Engineer: The site on this target, a bacterial phosphomethylpyrimidine kinase type-2, mixes oily side chains with acidic and basic ones. How does a nanobody cover such a surface without stranding charges away from water?

The target sequence is: MAHIALTISGSDSGGGAGIQADLKSMSALGVYGASVITAVTAQNTRAVTAVHSIPLDVIEAQIEAVLSDLDVRAMPSWRPMRWAHCGRS

The starting nanobody is: EVQLQASGGGLVQAGGSLRLSCAASRSIREMLYFGWYRQAPGKQRELVASILGISLTSYPDSVKGRFAISRDNAENTVYLQMNSLKPEDTAVYYCNTEDNLGEEFWGQGTQVTVSS

A model of the two together, with the target as the first chain:
């Protein structure tokens, strides 16, 4: 059974960061990737030229849509534990 | 840029309760994430509560069921309700936030001391 992971991040039109980078990494590892978009950026490798923030109620609605249908086994809960991980290297 | 101020710490007996406040210098309506962390002397800072979006909360096992994080957009404040306090909860408590682009902002700490 393929594992399902969720990325919660901004959208990078250039494809090298944000949910785009995360989804590409998940696919490369054979993980089914789902996403929650927190901002839309007009972005390439050189610059971010525009940003549209996503309202929190829409961010929450995306989370609910994903979690109500998909058995997510990996999500950024480790992101809240990020400090502890940084201190272990 | 946002400035955070943690308050509400103090001395409390074991089994008691405290509510910490994290007041923001501007609207928190667009802040994606808030976290509460604690650090005891000689130890690494550890996460004790987080809220992602409006209502997605998370807690480590050491405090789950005893601590509750909440946010109040009207007051530009995030709270940590701490119940059934234990001496091992003694630490300086900090709050932080991330905006929807992932930029982090940290507040100054507030001391919590739990006596046996």
């Amino acid at each position: 059974m393929a594992h399902i992971a969720l990325t919660i991040s901004g959208s990078d039109s250039g494809g090298g960061a944000g949910i785009q980078a995360d989804l590409k990494s998940m696919s490369a590892l054979g993980v089914y990737g789902a996403s929650v978009i927190t901002a839309v950026t007009a972005q390439n490798t050189r610059a971010v030229t525009a940003v549209h923030s996503i309202p929190l109620d829409v961010i929450e609605a995306q989370i609910e849509a994903v979690l109500s249908d998909l058995d997510v086994r990996a999500m950024p809960s480790w992101r809240p534990m990020r400090w502890a991980h940084c201190g272990r290297s | 840029e946002v400035q955070l101020q943690a308050s509400g710490g103090g001395l409390v007996q074991a089994g008691g309760s405290l509510r910490l406040s994290c007041a923001a210098s501007r609207s928190i309506r667009e802040m994606l994430y808030f976290g509460w962390y604690r650090q005891a002397p000689g130890k690494q800072r550890e996460l004790v509560a987080s809220i992602l979006g409006i209502s997605l909360t998370s807690y480590p096992d050491s405090v789950k069921g005893r601590f509750a994080i909440s946010r109040d957009n009207a007051e530009n404040t995030v709270y940590l309700q701490m119940n059934s306090l234990k001496p091992e909860d003694t630490a300086v408590y900090y709050c932080n936030t991330e905006d929807n682009l992932g930029e982090e902002f940290w507040g100054q700490g507030t001391q919590v001391t739990v006596s046996s």

Analyst: We can take it one replacement at a time, numbering each chain sequentially rather than by an antibody scheme. The structures here are models, so every effect on binding is computed, not measured.

Engineer: What does E98M do in the binder's CDR3?

Analyst: The starting design has no reliable placement on the target, so E98 has no known partners. The predicted effect is neutral. Trading the acid for a flexible, nonpolar methionine leaves the placement uncertain, and E98 stays.

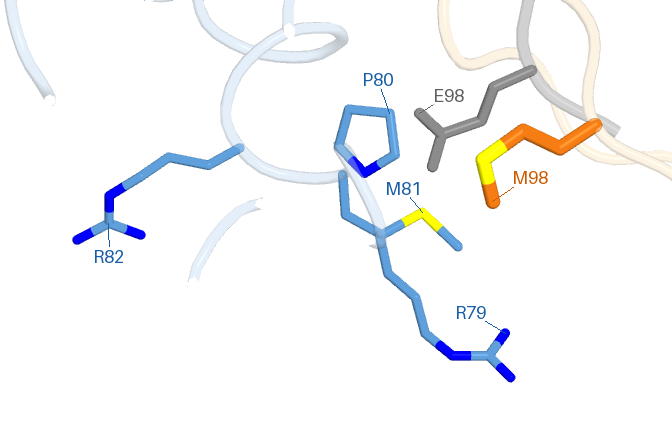
E98M near target R79, P80, M81 and R82, with the old side chain gray, the new one orange and target residues blue. Only one of the repeated predictions is pictured each time, with dashes for its possible hydrogen bonds; some don't hold up in repeat predictions, and the text doesn't count them.

Engineer: What about S50V in CDR2?

Analyst: The serine's contacts are likewise unknown. This variant is predicted to bind worse and is dropped. Valine replaces a hydroxyl with a branched hydrocarbon, but without a dependable pose I cannot say why that hurts.

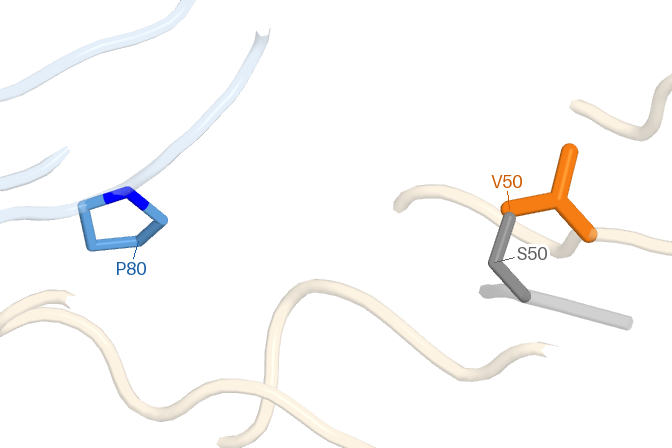
S50V with target P80.

Engineer: Back in CDR3, how does E98P fare?

Analyst: Again there are no contacts to assign to the glutamate. The predicted effect is negative, with the pose still unsettled. Since methionine is tolerated, proline's constraint on the backbone is a likelier cause than the lost charge. The starting design stands.

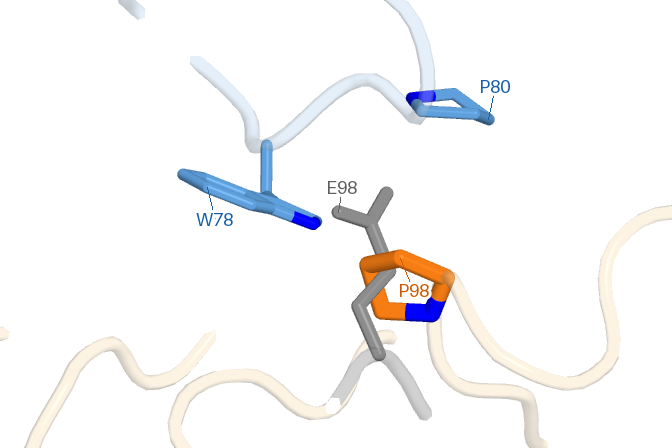
E98P near target W78 and P80, with the old binder superimposed on the new pose.

Engineer: And L52F in CDR2?

Analyst: What the leucine touches is unresolved. With phenylalanine the binder is predicted to bind worse, so L52 remains. The ring might be too bulky, though the model is too uncertain to show that.

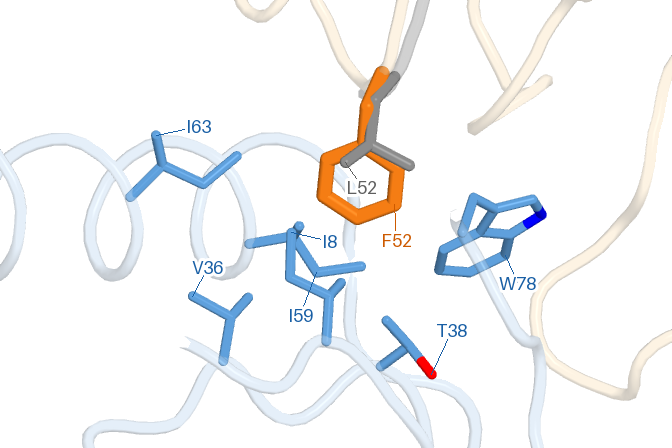
L52F among target I8, V36, T38, I59, I63 and W78.

Engineer: How about the binder's L56F, in the same loop?

Analyst: This leucine also has no established partners. The variant is predicted to bind better and becomes the best design so far. It takes a credible pose, with F56 against target E60, I63 and L67, all in a helix. The broad ring probably covers the two hydrophobic side chains and the carbon stem of the glutamate more fully than leucine can.

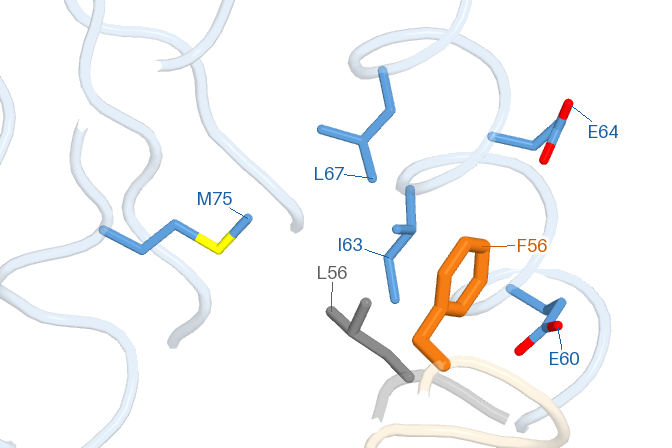
The binder's L56F beside target E60, I63, E64, L67 and M75.

Engineer: On that design, what does E98Q do?

Analyst: Binder E98 now lies against target R79 and forms salt bridges with R79 and R82. Predicted binding is essentially unchanged. Q98 makes no lasting contact, the pose moves, and binder Y33 and L52 lose their packing on target R79 and W78, respectively. The salt bridges seem to add little, perhaps because water competes for these charges. With no gain, E98 is retained.

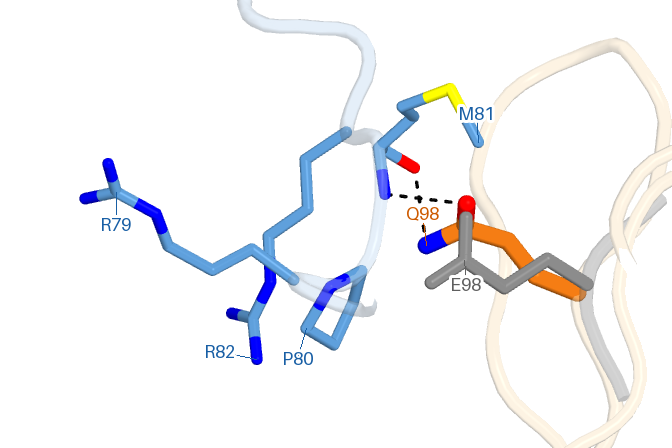
E98Q near target R79, P80, M81 and R82.

Engineer: What happens with L101I in CDR3?

Analyst: Binder L101 rests on V51, in a target strand. The predicted effect is negative, and the pose is no longer trustworthy. Isoleucine is just as large but branches nearer the backbone, so shape may matter more here than oiliness alone. Leucine stays.

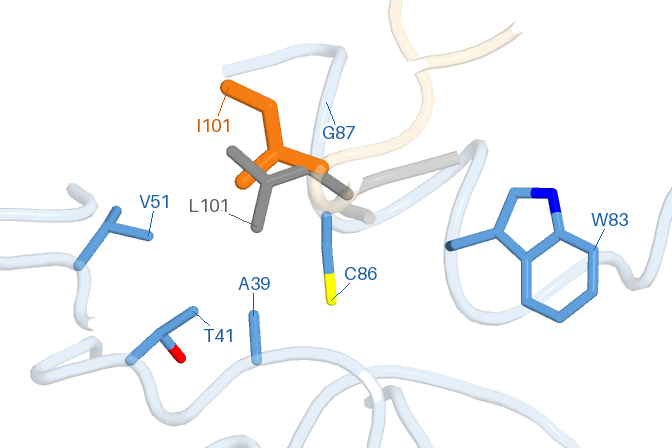
L101I with target A39, T41, V51, W83, C86 and G87.

Engineer: What about Y33D in CDR1?

Analyst: Binder Y33 packs against W78 and R79 in a target loop. The aspartate variant is predicted to bind worse and has no reliable placement, so it is discarded. An acid might seem a good match for arginine, but this short, charged side chain probably cannot replace a ring lying against tryptophan.

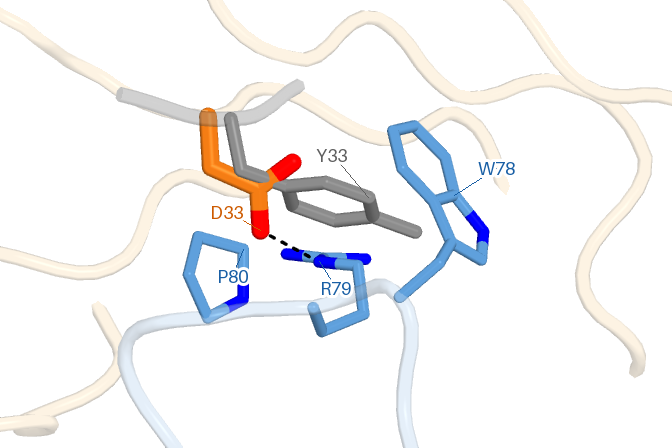
Y33D beside target W78, R79 and P80.

Engineer: And G102Y in CDR3?

Analyst: Binder G102 has no persistent contact with the target. The predicted effect is strongly negative, and the binder loses its defined pose. Glycine may permit a backbone turn that tyrosine resists, or there may be no room for a ring. The contacts cannot decide between these, and G102 is kept.

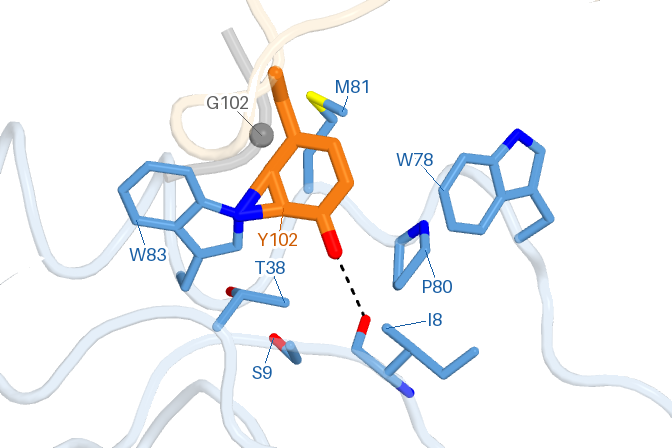
G102Y with target I8, S9, T38, W78, P80, M81 and W83.

Engineer: How does I54L do in CDR2?

Analyst: Binder I54 packs on target L56 and E60, and its backbone hydrogen-bonds to E60. The variant is predicted to bind about as well. Leucine keeps the L56 contact and the hydrogen bond but not the packing on E60. Binder Y33 also leaves target R79, and binder S55 loses its backbone bond to E60. The retained hydrophobic contact may be what counts most. The design continues with I54.

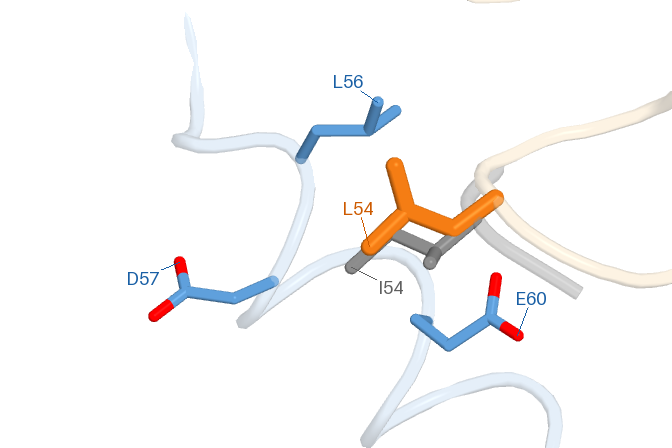
I54L near target L56, D57 and E60.

Engineer: What if the charge is reversed with E98R?

Analyst: That removes the binder glutamate paired with target R79 and R82. The predicted effect is neutral. In a shifted pose, R98 lies against target W78 and M81, while binder Y33 comes off R79 and binder L52 comes off W78. New packing may offset the losses, but with methionine and glutamine also tolerated, charge here looks unimportant. E98 stays in place.

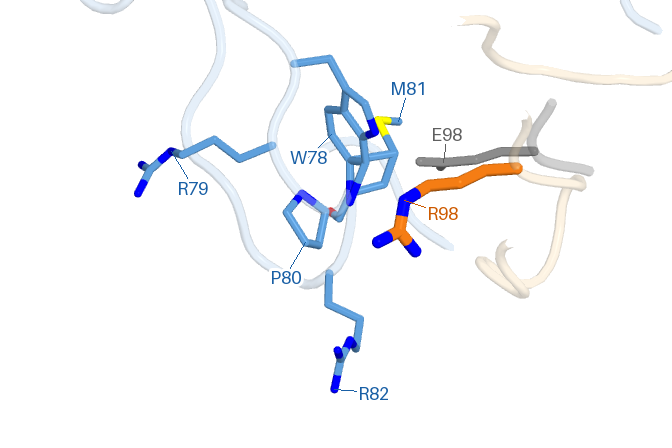
E98R with target W78, R79, P80, M81 and R82.

Engineer: What does R29M do in CDR1?

Analyst: Binder R29 only grazes target L56. Here the predicted effect is positive, and M29 joins F56 in the best design so far. Methionine settles against that leucine, plausibly because it offers reach without a charge that needs water. The pose also adjusts: binder N100 gains a hydrogen bond to target S53, and binder Y33 gives up its contact with R79.

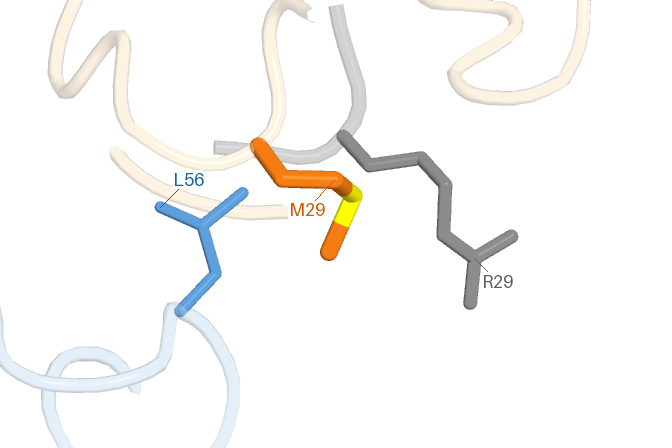
R29M beside target L56.

Engineer: How about S55R in CDR2?

Analyst: Binder S55 hydrogen-bonds to target E60 through both its backbone and its side chain. This variant is predicted to bind much worse. Arginine keeps the backbone bond and forms salt bridges with target E60 and E64, but the pose shifts and binder N100 loses its bond to target S53. Fitting in the long side chain may cost more than the ion pairs return, so serine is kept.

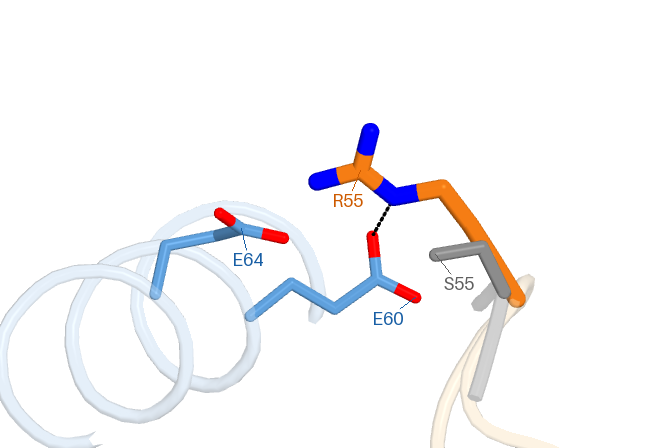
S55R with target E60 and E64.

Engineer: And Y33F?

Analyst: In the best design so far, binder Y33 just brushes target W78. Predicted binding hardly changes, and phenylalanine makes the same light contact. Set beside the aspartate result, this suggests that the ring matters and the hydroxyl is dispensable. Tyrosine carries forward.

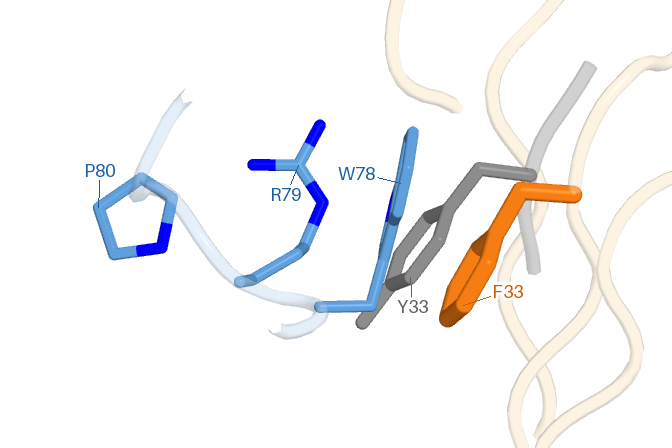
Y33F near target W78, R79 and P80.

Engineer: What comes of I54T?

Analyst: Binder I54 still sits against target L56 and E60, with its backbone bonded to E60. The predicted effect is strongly negative, and no dependable pose remains. Threonine shares isoleucine's branching near the backbone but is smaller and polar. Since leucine is tolerated, hydrophobic bulk seems to be the requirement, and I54 stays.

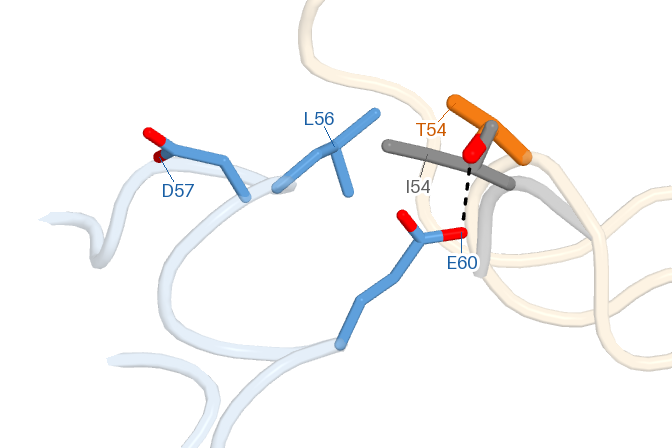
I54T near target L56, D57 and E60.

Engineer: What about L32F in CDR1?

Analyst: Binder L32 contacts target I8 in a strand, T38 in a loop and I59 in a helix. The variant is predicted to bind much better and becomes the best design so far. F32 has the same three partners, but the pose shifts so that binder L52 reaches target I8 and binder F56 reaches target E64. The larger ring probably fills this mostly hydrophobic patch more completely and seats CDR2 more snugly.

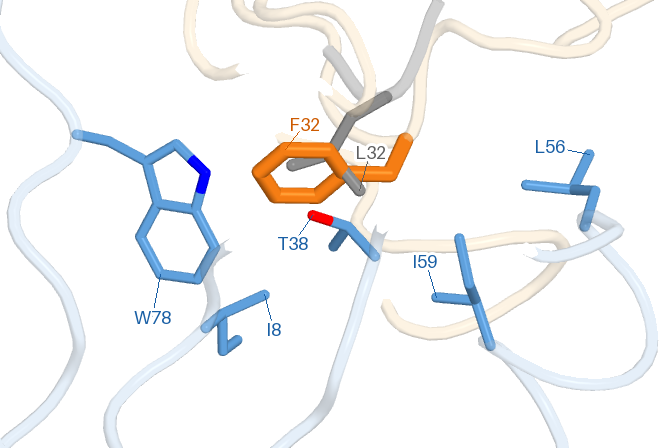
L32F among target I8, T38, L56, I59 and W78.

Engineer: How does G53N fare in CDR2?

Analyst: Binder G53 lightly touches target L56, E60 and I63. With asparagine, the design is predicted to bind far worse. N53 packs on target I59 and I63 and hydrogen-bonds to E60 and the backbone of L56. Binder E30 also gains a bond to target S53, and binder N100 meets target A39. However, binder S55 loses its backbone bond to E60, and N100 loses bonds to the backbones of target T38 and I54. A side chain at this close approach may disrupt better interactions than it creates, so glycine stays.

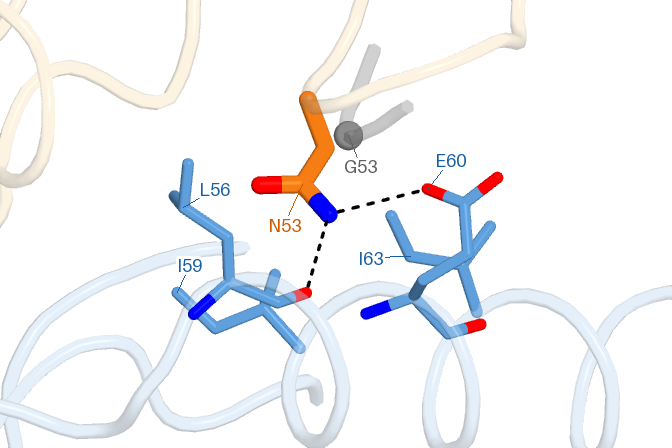
G53N with target L56, I59, E60 and I63.

Engineer: And Y33P?

Analyst: Binder Y33 now packs against target W78. The predicted effect is strongly negative. Proline holds no steady contact, the pose moves, binder F32 leaves target I8, and binder N100 loses its hydrogen bonds with target T38. Removing the aromatic ring while constraining the backbone next to F32 likely disturbs both loops. Y33 is retained.

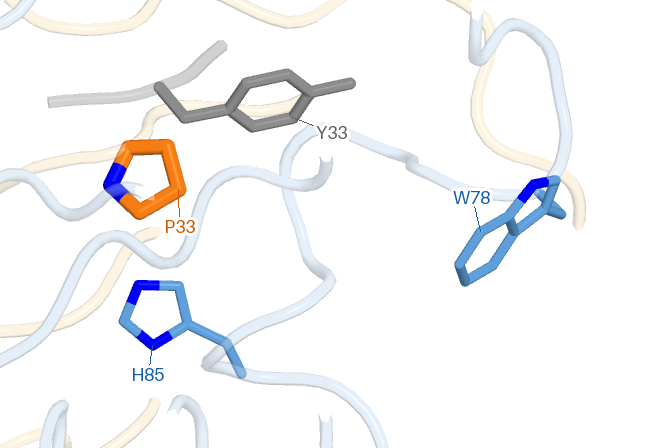
Y33P with target W78 and H85.

Engineer: Which design comes out best overall?

Analyst: The one with R29M, L32F and L56F. It is predicted to bind much better than the starting nanobody, and its interface is modelled with confidence.

Its sequence is: EVQLQASGGGLVQAGGSLRLSCAASRSIMEMFYFGWYRQAPGKQRELVASILGISFTSYPDSVKGRFAISRDNAENTVYLQMNSLKPEDTAVYYCNTEDNLGEEFWGQGTQVTVSS

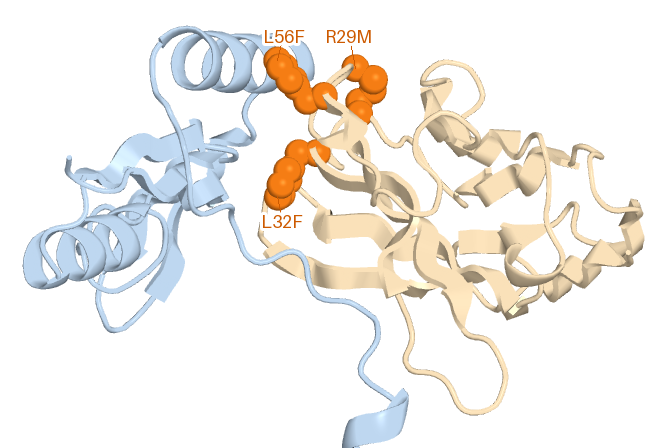
The final complex, with the target pale blue, the binder pale orange and the side chains that differ from the start as orange spheres.

Engineer: So what does this target want from a binder?

Analyst: The predictions favor hydrophobic coverage, with phenylalanine at binder position 32 against target I8, T38 and I59, and another at binder position 56 along the helix from E60 to L67. Target L56 suits methionine at binder position 29 and isoleucine or leucine at 54. Binder L52 spans target I8, I63 and W78, and an aromatic ring at binder position 33 also meets W78. At the edges, binder E30 and Y37 rest on target S53 and P80, respectively.

The favored polar contacts come from small, uncharged groups. Binder S55 and the backbone of binder I54 bond to target E60, while binder N100 bonds to target T38, S53 and I54. Salt bridges appear optional at binder position 98 and do not compensate for arginine at 55.

In the binder, the predictions favor keeping glycine at 53 and 102, serine at 50, and leucine at 52 and 101, though the evidence at 50 and 52 comes from uncertain poses. They argue against proline at 33 or 98, aspartate at 33 and threonine at 54. Added bulk is favored where it can cover a hydrophobic patch without displacing the hydrogen bonds around it.